# Tuning an antibody against a DUF4168 protein, swap by swap

The target is a DUF4168 domain-containing protein: MLLLVAAVSVTVASAQSNPSASLAPAPQQPVTIKPKMKLADVKAVANFIQGVELRGTEVDAYLDTRKVLMDASEAATKASKKDEDVVSVEMRLDQAQNLFTLMQRGSLKGAEAEKWREIVQSLQDAVKAEQDKKK

The starting binder is an antibody Fv: VH: EVQLVQSGAEVKKPGASVKVSCKASGYTFNDFPIHWVRQAPGQGLEWIGGISPYYGSAIYRRKFQGRVTMTADTSTSTVYMELSSLRSEDTAVYYCARLLFLTFDYWGQGTLVTVSS VL: DVQVTQSPSSLSASVGDRVTITCRSSQSIDEEQSSYLLSWYLHKPGKAPQLLIYEASKRASGVPDRFSGSGSGTDFTLTISSLQPEDFATYYCMQFGGSQFTFGQGTKVEIK

This is the structural model for those sequences.
């Protein structure tokens, strides 16, 4: 359900927990972007956001964002990419915004500043490129 | 041509609730959170909270926690803000605004809510 | 909670004047991050607020180049290099901090 059969009514909690049911963005073609960053930076930002304090209502967005980064890192490693290689991290526009927000809420150390700036810029560049396609 | 179009003015008595709508068009609704900001007469802008249409999850300024509820209807690309237990101090113009990278880039036209005895 | 204070609260100026508005945050944030958290808005009576400056210094689309923003850390400035008749309005800075958005109290710019 709710676009599915009566089985959803039997397992209301299961239908609610079904990832494709009422939580999925209905029909909209999600806008995706492909920010480019070094594989080392994908790993670094995934670690950085783990230190951010979350409200309970933010947990799903955080886990979704972290999963995107972890999946990209895993795929690149399986493709024998090195830490210095630039990879494209496909994500939805809302995930990119969530990542940006998490990066602003984390505590930044001086040694991390250049890397942090590069990652932020790659997110902004990818969004700008997508906006420019729509004019 | 991003547009946020809000529902019309409301007059309410103290203790009632008000529900203001904000219909989005010109972009993919679920890609951007919608936030609410108000301005009481003679006062500045005050942030109330915001909602992610994708997750259906909201954050609220502590001052409003317990009195405000934000919801999103993806099928109509509409966000709602409901404010309960209204007081005269809640008289204000209420704006919805779209969030992009912690900045409000597009705003609705505003909805006047008047709370009077 | 983050406090954001604008100065002055109001000012009167003539067309062609240079106007400077300051915004100060009570929260100390790393200088690199602070710029990404600060934006400026213009608000005229009966109209919706309008984004002027994002990331402390970047002009929003369609905003004339007489508007500029600067600053970092806790202190930020909006400058109007040559005030035009359409610029009389109330100006607000806004900062994200403490997982909340906080507006300054506003600066009303009136034509002398």
């Amino acid at each position: 359900m709710l676009l599915l059969v009566a089985a959803v009514s039997v397992t209301v909690a299961s239908a609610q927990s079904n990832p494709s049911a009422s939580l999925a963005p209905a029909p909209q073609q999600p806008v995706t972007i492909k920010p480019k960053m070094k594989l080392a930076d994908v790993k670094a930002v995934a670690n950085f956001i783990q230190g951010v304090e979350l409200r309970g209502t933010e947990v799903d967005a955080y886990l979704d964002t972290r999963k995107v980064l972890m999946d990209a890192s895993e795929a690149a490693t399986k493709a024998s990419k090195k830490d210095e290689d630039v990879v494209s991290v496909e994500m939805r526009l809302d995930q990119a915004q969530n990542l940006f927000t998490l990066m602003q809420r984390g505590s930044l150390k001086g040694a991390e500043a250049e890397k942090w700036r590069e990652i932020v810029q790659s997110l902004q560049d990818a969004v700008k490129a997508e906006q420019d396609k729509k004019k | 041509e991003v547009q946020l179009v809000q529902s019309g003015a409301e007059v309410k008595k103290p203790g009632a609730s008000v529900k203001v709508s904000c219909k989005a068009s010109g972009y993919t609704f679920n890609d951007f959170p919608i936030h609410w900001v108000r301005q009481a007469p003679g006062q500045g802008l005050e942030w109330i909270g915001g909602i992610s249409p994708y997750y259906g999850s909201a954050i609220y300024r502590r001052k409003f926690q317990g009195r405000v509820t934000m919801t999103a209807d993806t099928s109509t690309s509409t966000v709602y803000m409901e404010l309960s237990s209204l007081r005269s101090e809640d008289t204000a113009v209420y704006y919805c605004a779209r969030l992009l990278f912690l900045t409000f880039d597009y705003w609705g036209q505003g909805t006047l809510v008047t709370v009077s005895s | 909670d983050v406090q954001v204070t604008q100065s002055p609260s109001s000012l009167s100026a003539s067309v062609g004047d240079r106007v400077t508005i300051t915004c100060r945050s009570s929260q100390s944030i790393d200088e690199e991050q602070s710029s990404y958290l600060l934006s400026w808005y213009l608000h005229k009576p009966g109209k919706a607020p309008q984004l002027l400056i994002y990331e402390a210094s970047k002009r929003a689309s369609g905003v004339p180049d007489r508007f500029s923003g600067s600053g970092s850390g806790t202190d930020f400035t909006l400058t109007i290099s040559s005030l035009q008749p359409e610029d009389f309005a109330t100006y607000y800075c806004m900062q994200f901090g403490g997982s909340q958005f906080t507006f300054g109290q506003g600066t009303k710019v009136e034509i002398k």

The site is mostly helical. The target offers a hydrophobic patch around Phe100, Trp116, Val120 and Val127, along with polar and charged residues such as Arg92, Asp94, Gln97 and Arg105. Another stretch, from Arg55 to Asp64, mainly meets the antibody's CDR-H2 loop.

Antibody residues are marked HC for heavy chain or LC for light chain, and numbered sequentially along each. All structures and binding outcomes here are computer predictions, not measurements. Each design is compared with the working design, the best one up to that point.

## 1. What does isoleucine do in place of LC Gln33?

It is predicted to weaken binding sharply. This CDR-L1 glutamine hydrogen-bonds to the target's backbone at Met103 and Gly106 while resting against Leu108 and Trp116. With isoleucine, the antibody cannot be placed reliably. A likely reason is that a hydrocarbon side chain cannot supply those hydrogen bonds. Glutamine stays.

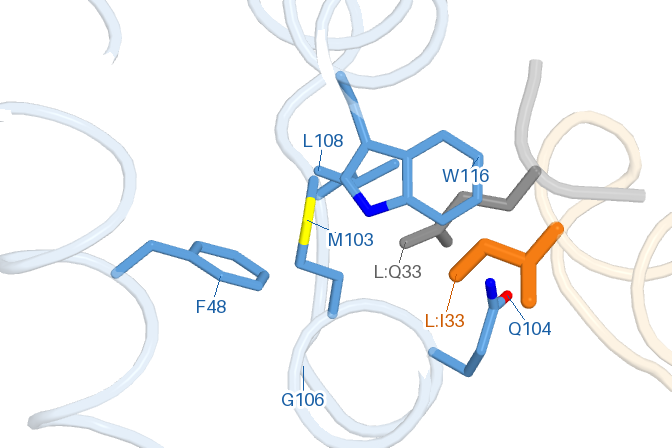
Isoleucine (orange) in place of LC Gln33 (gray), with target residues including Met103, Gly106, Leu108 and Trp116 in blue. These views use one predicted model apiece and draw its polar contacts as dashes; only those that persist from model to model count as bonds in the text.

## 2. How does tyrosine fare in place of LC Glu32?

Predicted binding is about the same. Glutamate forms a salt bridge with target Arg117, whereas tyrosine lies against that arginine and Ala113. The added packing may offset the lost charge pair, and the swap is not kept.

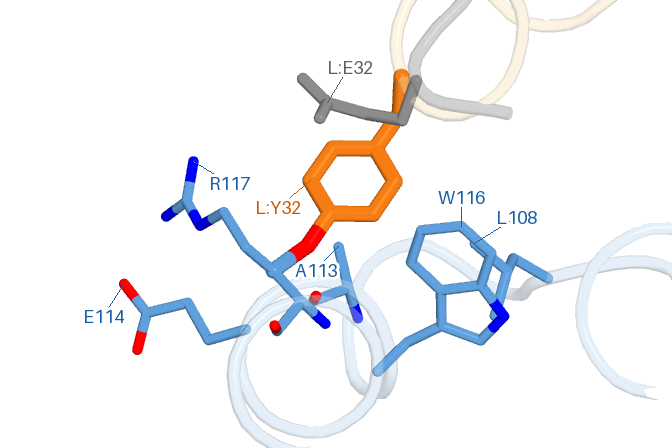
Tyrosine in place of LC Glu32, with target Ala113, Trp116 and Arg117.

## 3. What about aspartate in place of HC Tyr54?

Binding is predicted to weaken greatly. The CDR-H2 tyrosine hydrogen-bonds to target Arg92 and packs against both Arg92 and Asp94. The variant yields no trustworthy structure, but losing the ring and putting a negative charge near Asp94 could both hurt. Tyrosine remains.

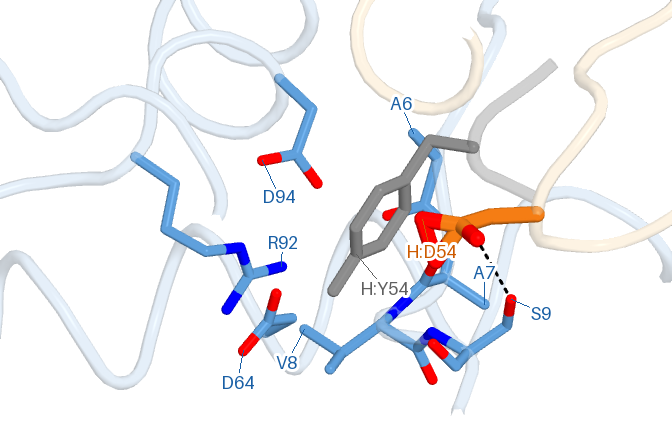
Aspartate in place of HC Tyr54, with target Asp64, Arg92 and Asp94.

## 4. And histidine in place of HC Tyr54?

This swap leaves predicted binding essentially unchanged. Histidine keeps the hydrogen bond to target Arg92 but gives up tyrosine's packing. The antibody shifts, and HC Thr28 gains a hydrogen bond to the backbone of target Gln29. A ring that can hydrogen-bond seems to suit this position, though the working design retains tyrosine.

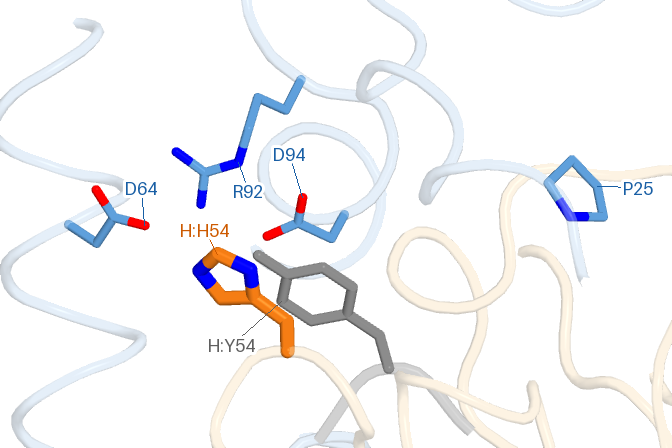
Histidine in place of HC Tyr54, with target Asp64, Arg92 and Asp94.

## 5. What happens with tryptophan in place of HC Asp31?

The swap is predicted to weaken binding severely and is dropped. This CDR-H1 aspartate touches target Val31 and Leu93, sits near the like-charged Asp94, and hydrogen-bonds through its backbone to Gln97. No dependable binding arrangement emerges with tryptophan, perhaps because it is too bulky for the space.

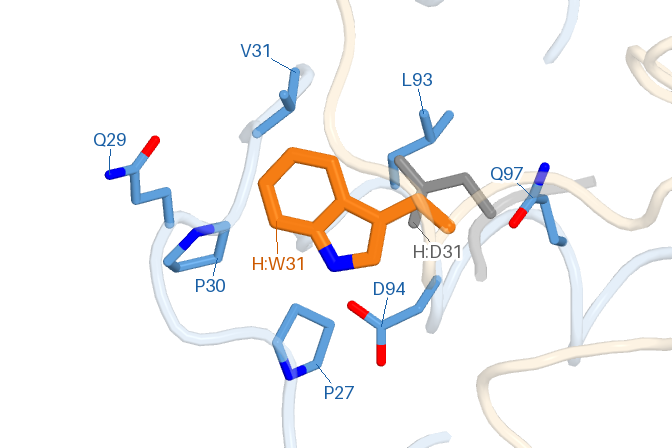
Tryptophan in place of HC Asp31, with target Val31, Leu93, Asp94 and Gln97.

## 6. What happens with serine in place of HC Asp31?

Serine is predicted to strengthen binding. It preserves the contact with target Leu93 and the backbone hydrogen bond to Gln97, while HC Thr28 takes over the contact with target Val31. The gain plausibly comes from removing a negative charge beside target Asp94 without adding bulk. Serine joins the working design.

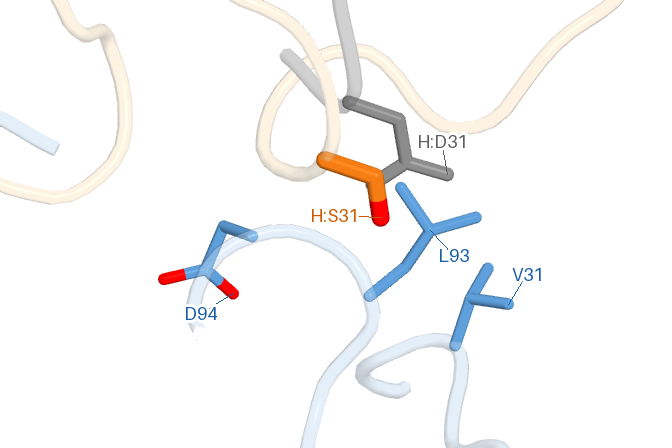
Serine in place of HC Asp31, with target Val31, Leu93 and Asp94.

## 7. Does tyrosine in place of LC Phe96 matter?

Yes, binding is predicted to strengthen. In the working design, this CDR-L3 phenylalanine rests on target Thr101. Tyrosine holds that contact and adds a hydrogen bond to target Arg105. The new hydroxyl is the likely cause, although the antibody also shifts. This swap is carried forward.

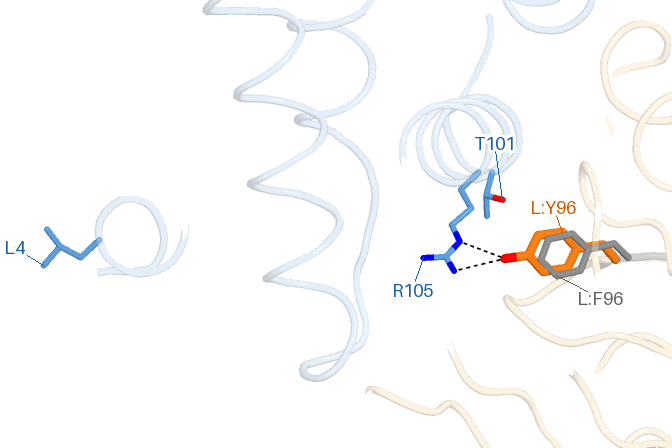
Tyrosine in place of LC Phe96, with target Thr101 and Arg105.

## 8. What about leucine in place of HC Ile59, with arginine in place of HC Phe101?

Together they are predicted to weaken binding drastically. The isoleucine touches target Arg55, and the CDR-H3 phenylalanine nestles among target Gln97, Phe100, Gln124 and Val127. The variant's placement is too uncertain to interpret. Burying arginine's charge in a partly hydrophobic spot could be costly, but the swaps are not tested separately. Neither is kept.

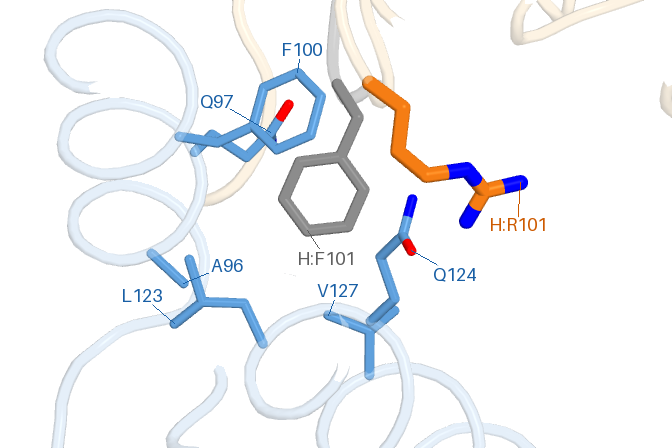
Arginine in place of HC Phe101, laid onto the earlier design's pose, with target Gln97, Phe100, Gln124 and Val127.

## 9. How does phenylalanine do in place of HC Leu102?

It is predicted to weaken binding. Leucine contacts target Phe100 and Gln104, while phenylalanine meets Phe100 and Thr101 in a shifted pose. Other residues gain some packing, but HC Ser31 loses its hydrogen bond to target Gln97, LC Gln33 loses its bond to target Met103, and LC Glu32 leaves target Trp116. The larger ring appears to push the interface out of register, so leucine stays.

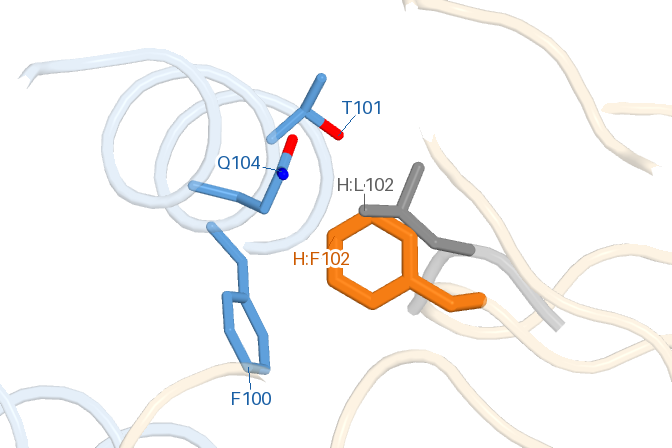
Phenylalanine in place of HC Leu102, with target Phe100, Thr101 and Gln104.

## 10. What comes of tyrosine in place of HC Asn30, with alanine in place of HC Ser31?

Weaker binding is predicted for this pair. Asparagine only grazes target Gln28 and Asp94, whereas tyrosine packs against target Pro30 and hydrogen-bonds to the Val31 backbone. Alanine keeps serine's contacts. However, the antibody moves: HC Thr28 and HC Phe29 let go of target Gln28, and HC Phe32 leaves target Leu93. Those losses may outweigh the gains, though neither swap can be blamed alone. Both are dropped.

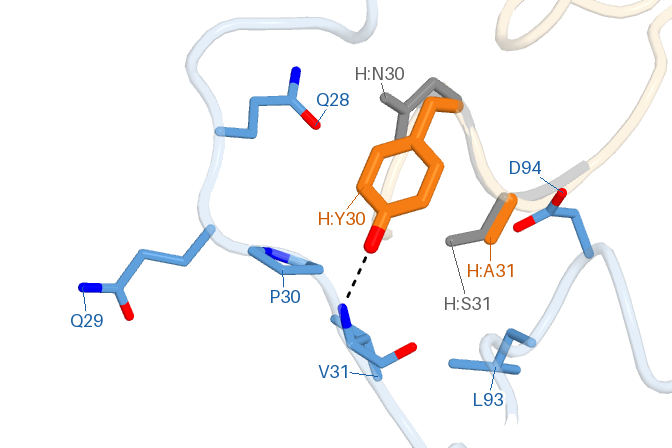
Tyrosine in place of HC Asn30 and alanine in place of HC Ser31, with the old binder laid onto the new pose beside target Gln28, Pro30, Val31 and Leu93.

## 11. What about methionine in place of HC Phe101, with serine in place of LC Asp30?

The combination is predicted to strengthen binding. Methionine touches the same target residues as phenylalanine and keeps the backbone hydrogen bond to Gln97. Serine, like the aspartate before it, merely brushes target Leu108.

As the pose shifts, HC Asn30 and HC Ser77 gain hydrogen bonds to target Gln28, HC Thr28 loses contact with it, and HC Ser75 meets target Pro25. The contacts at the swapped positions do not explain the gain, and neither swap can claim it alone. Both enter the working design.

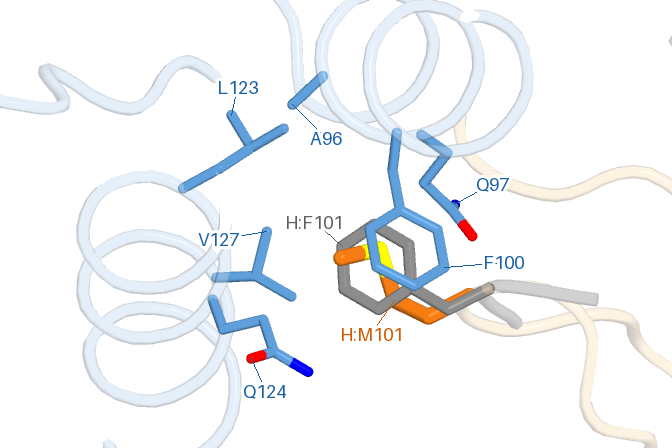
Methionine in place of HC Phe101, with target Gln97, Phe100, Gln124 and Val127.

## 12. What does glutamine do in place of HC Pro33?

It is predicted to strengthen binding, and it is kept. Direct contact explains little, since proline hardly reaches target Gln97 and glutamine only skims Asn98. Elsewhere, HC Phe32 gains contact with target Gln97, HC Ile59 meets target Glu58, and the HC Tyr60 backbone hydrogen-bonds to target Arg55. The recent HC Ser75 and HC Ser77 contacts disappear, as does a backbone hydrogen bond from LC Gly98 to target Arg105. Removing the rigid proline may let the loops settle differently.

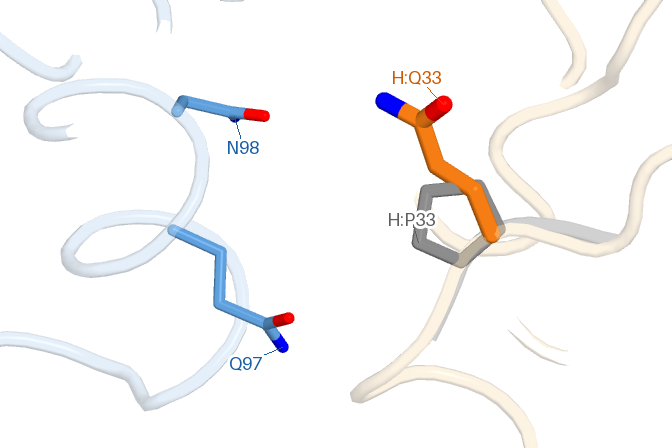
Glutamine in place of HC Pro33, with target Gln97 and Asn98.

## 13. Does leucine in place of LC Glu55 matter?

Predicted binding hardly moves. The CDR-L2 glutamate hydrogen-bonds to target Gln124, which leucine scarcely reaches. That bond seems to contribute little overall, perhaps because water can replace it. The working design keeps glutamate.

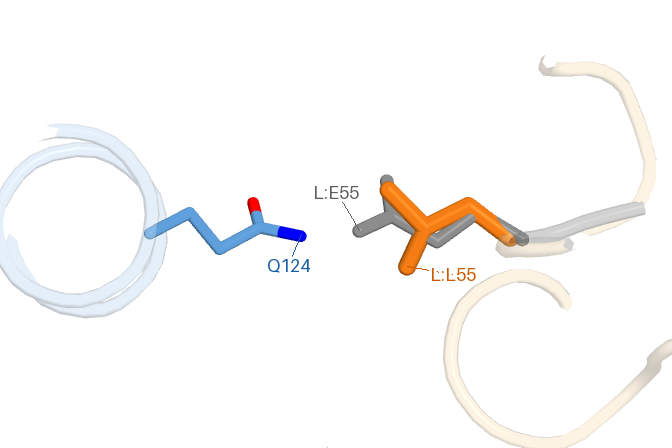
Leucine in place of LC Glu55, with target Gln124.

## 14. How does isoleucine fare in place of HC Ser57?

This swap is predicted to weaken binding by a wide margin. Serine sits against target Thr57 and hydrogen-bonds to its backbone. Isoleucine instead touches target Glu58 and Thr101 in an altered pose. HC Ala58 and HC Tyr60 lose their backbone hydrogen bonds to target Thr57 and Arg55, and HC Ile59 parts from target Glu58. The small, polar serine probably holds this stretch close to the target, and it stays.

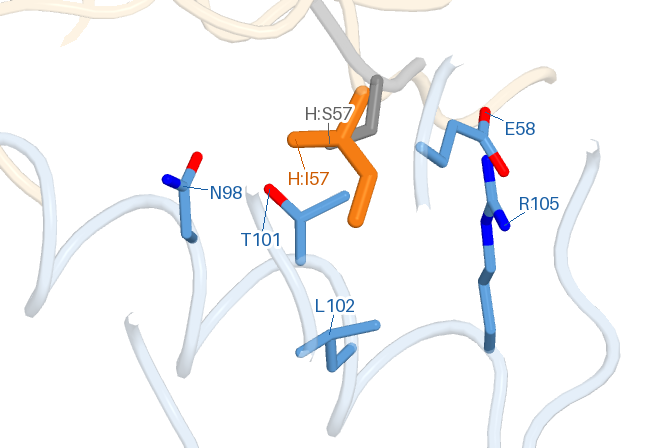
Isoleucine in place of HC Ser57, with the old binder laid onto the new pose beside target Glu58, Thr101 and Arg105.

## The resulting design

Design 12 is the best of the series, with far stronger predicted binding than the start. It carries serine in place of HC Asp31, glutamine in place of HC Pro33, methionine in place of HC Phe101, serine in place of LC Asp30 and tyrosine in place of LC Phe96.

Its sequence is: VH: EVQLVQSGAEVKKPGASVKVSCKASGYTFNSFQIHWVRQAPGQGLEWIGGISPYYGSAIYRRKFQGRVTMTADTSTSTVYMELSSLRSEDTAVYYCARLLMLTFDYWGQGTLVTVSS VL: DVQVTQSPSSLSASVGDRVTITCRSSQSISEEQSSYLLSWYLHKPGKAPQLLIYEASKRASGVPDRFSGSGSGTDFTLTISSLQPEDFATYYCMQYGGSQFTFGQGTKVEIK

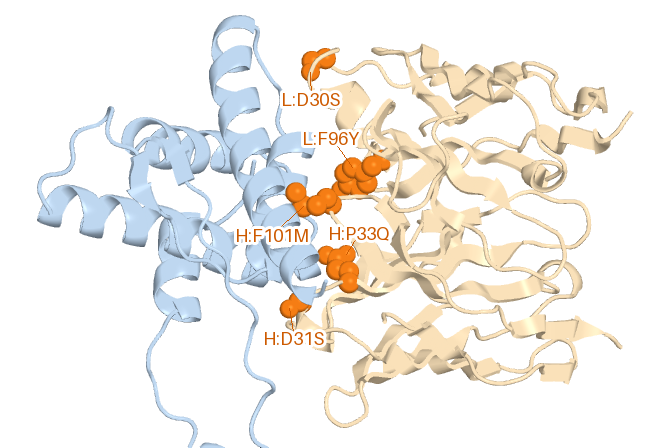
The final complex, with the target in pale blue, the binder in pale orange and side chains that differ from the start as orange spheres.

## What this target wants

The predictions favor hydrophobic side chains around target Phe100, supplied by HC Met101, HC Leu102 and the untested LC Tyr36. Leucine does better than phenylalanine at HC 102, while methionine's advantage is seen only alongside LC Ser30.

Around that core, they favor hydrogen bonding. LC Gln33 and HC Ser57 grip the target's backbone, tyrosine or histidine at HC 54 meets target Arg92, and the untested HC Tyr55 bonds to target Asp64. They also favor tyrosine at LC 96 beside target Arg105, a small, neutral serine at HC 31, and glutamine over proline at HC 33. LC 32 and LC 55 each tolerate the swap tried.

The predictions argue against negative charge near target Asp94, extra bulk at HC 31 or HC 102, and hydrophobic replacements for LC Gln33 or HC Ser57. Arginine at HC 101 is also suspect, though that evidence comes from a paired swap.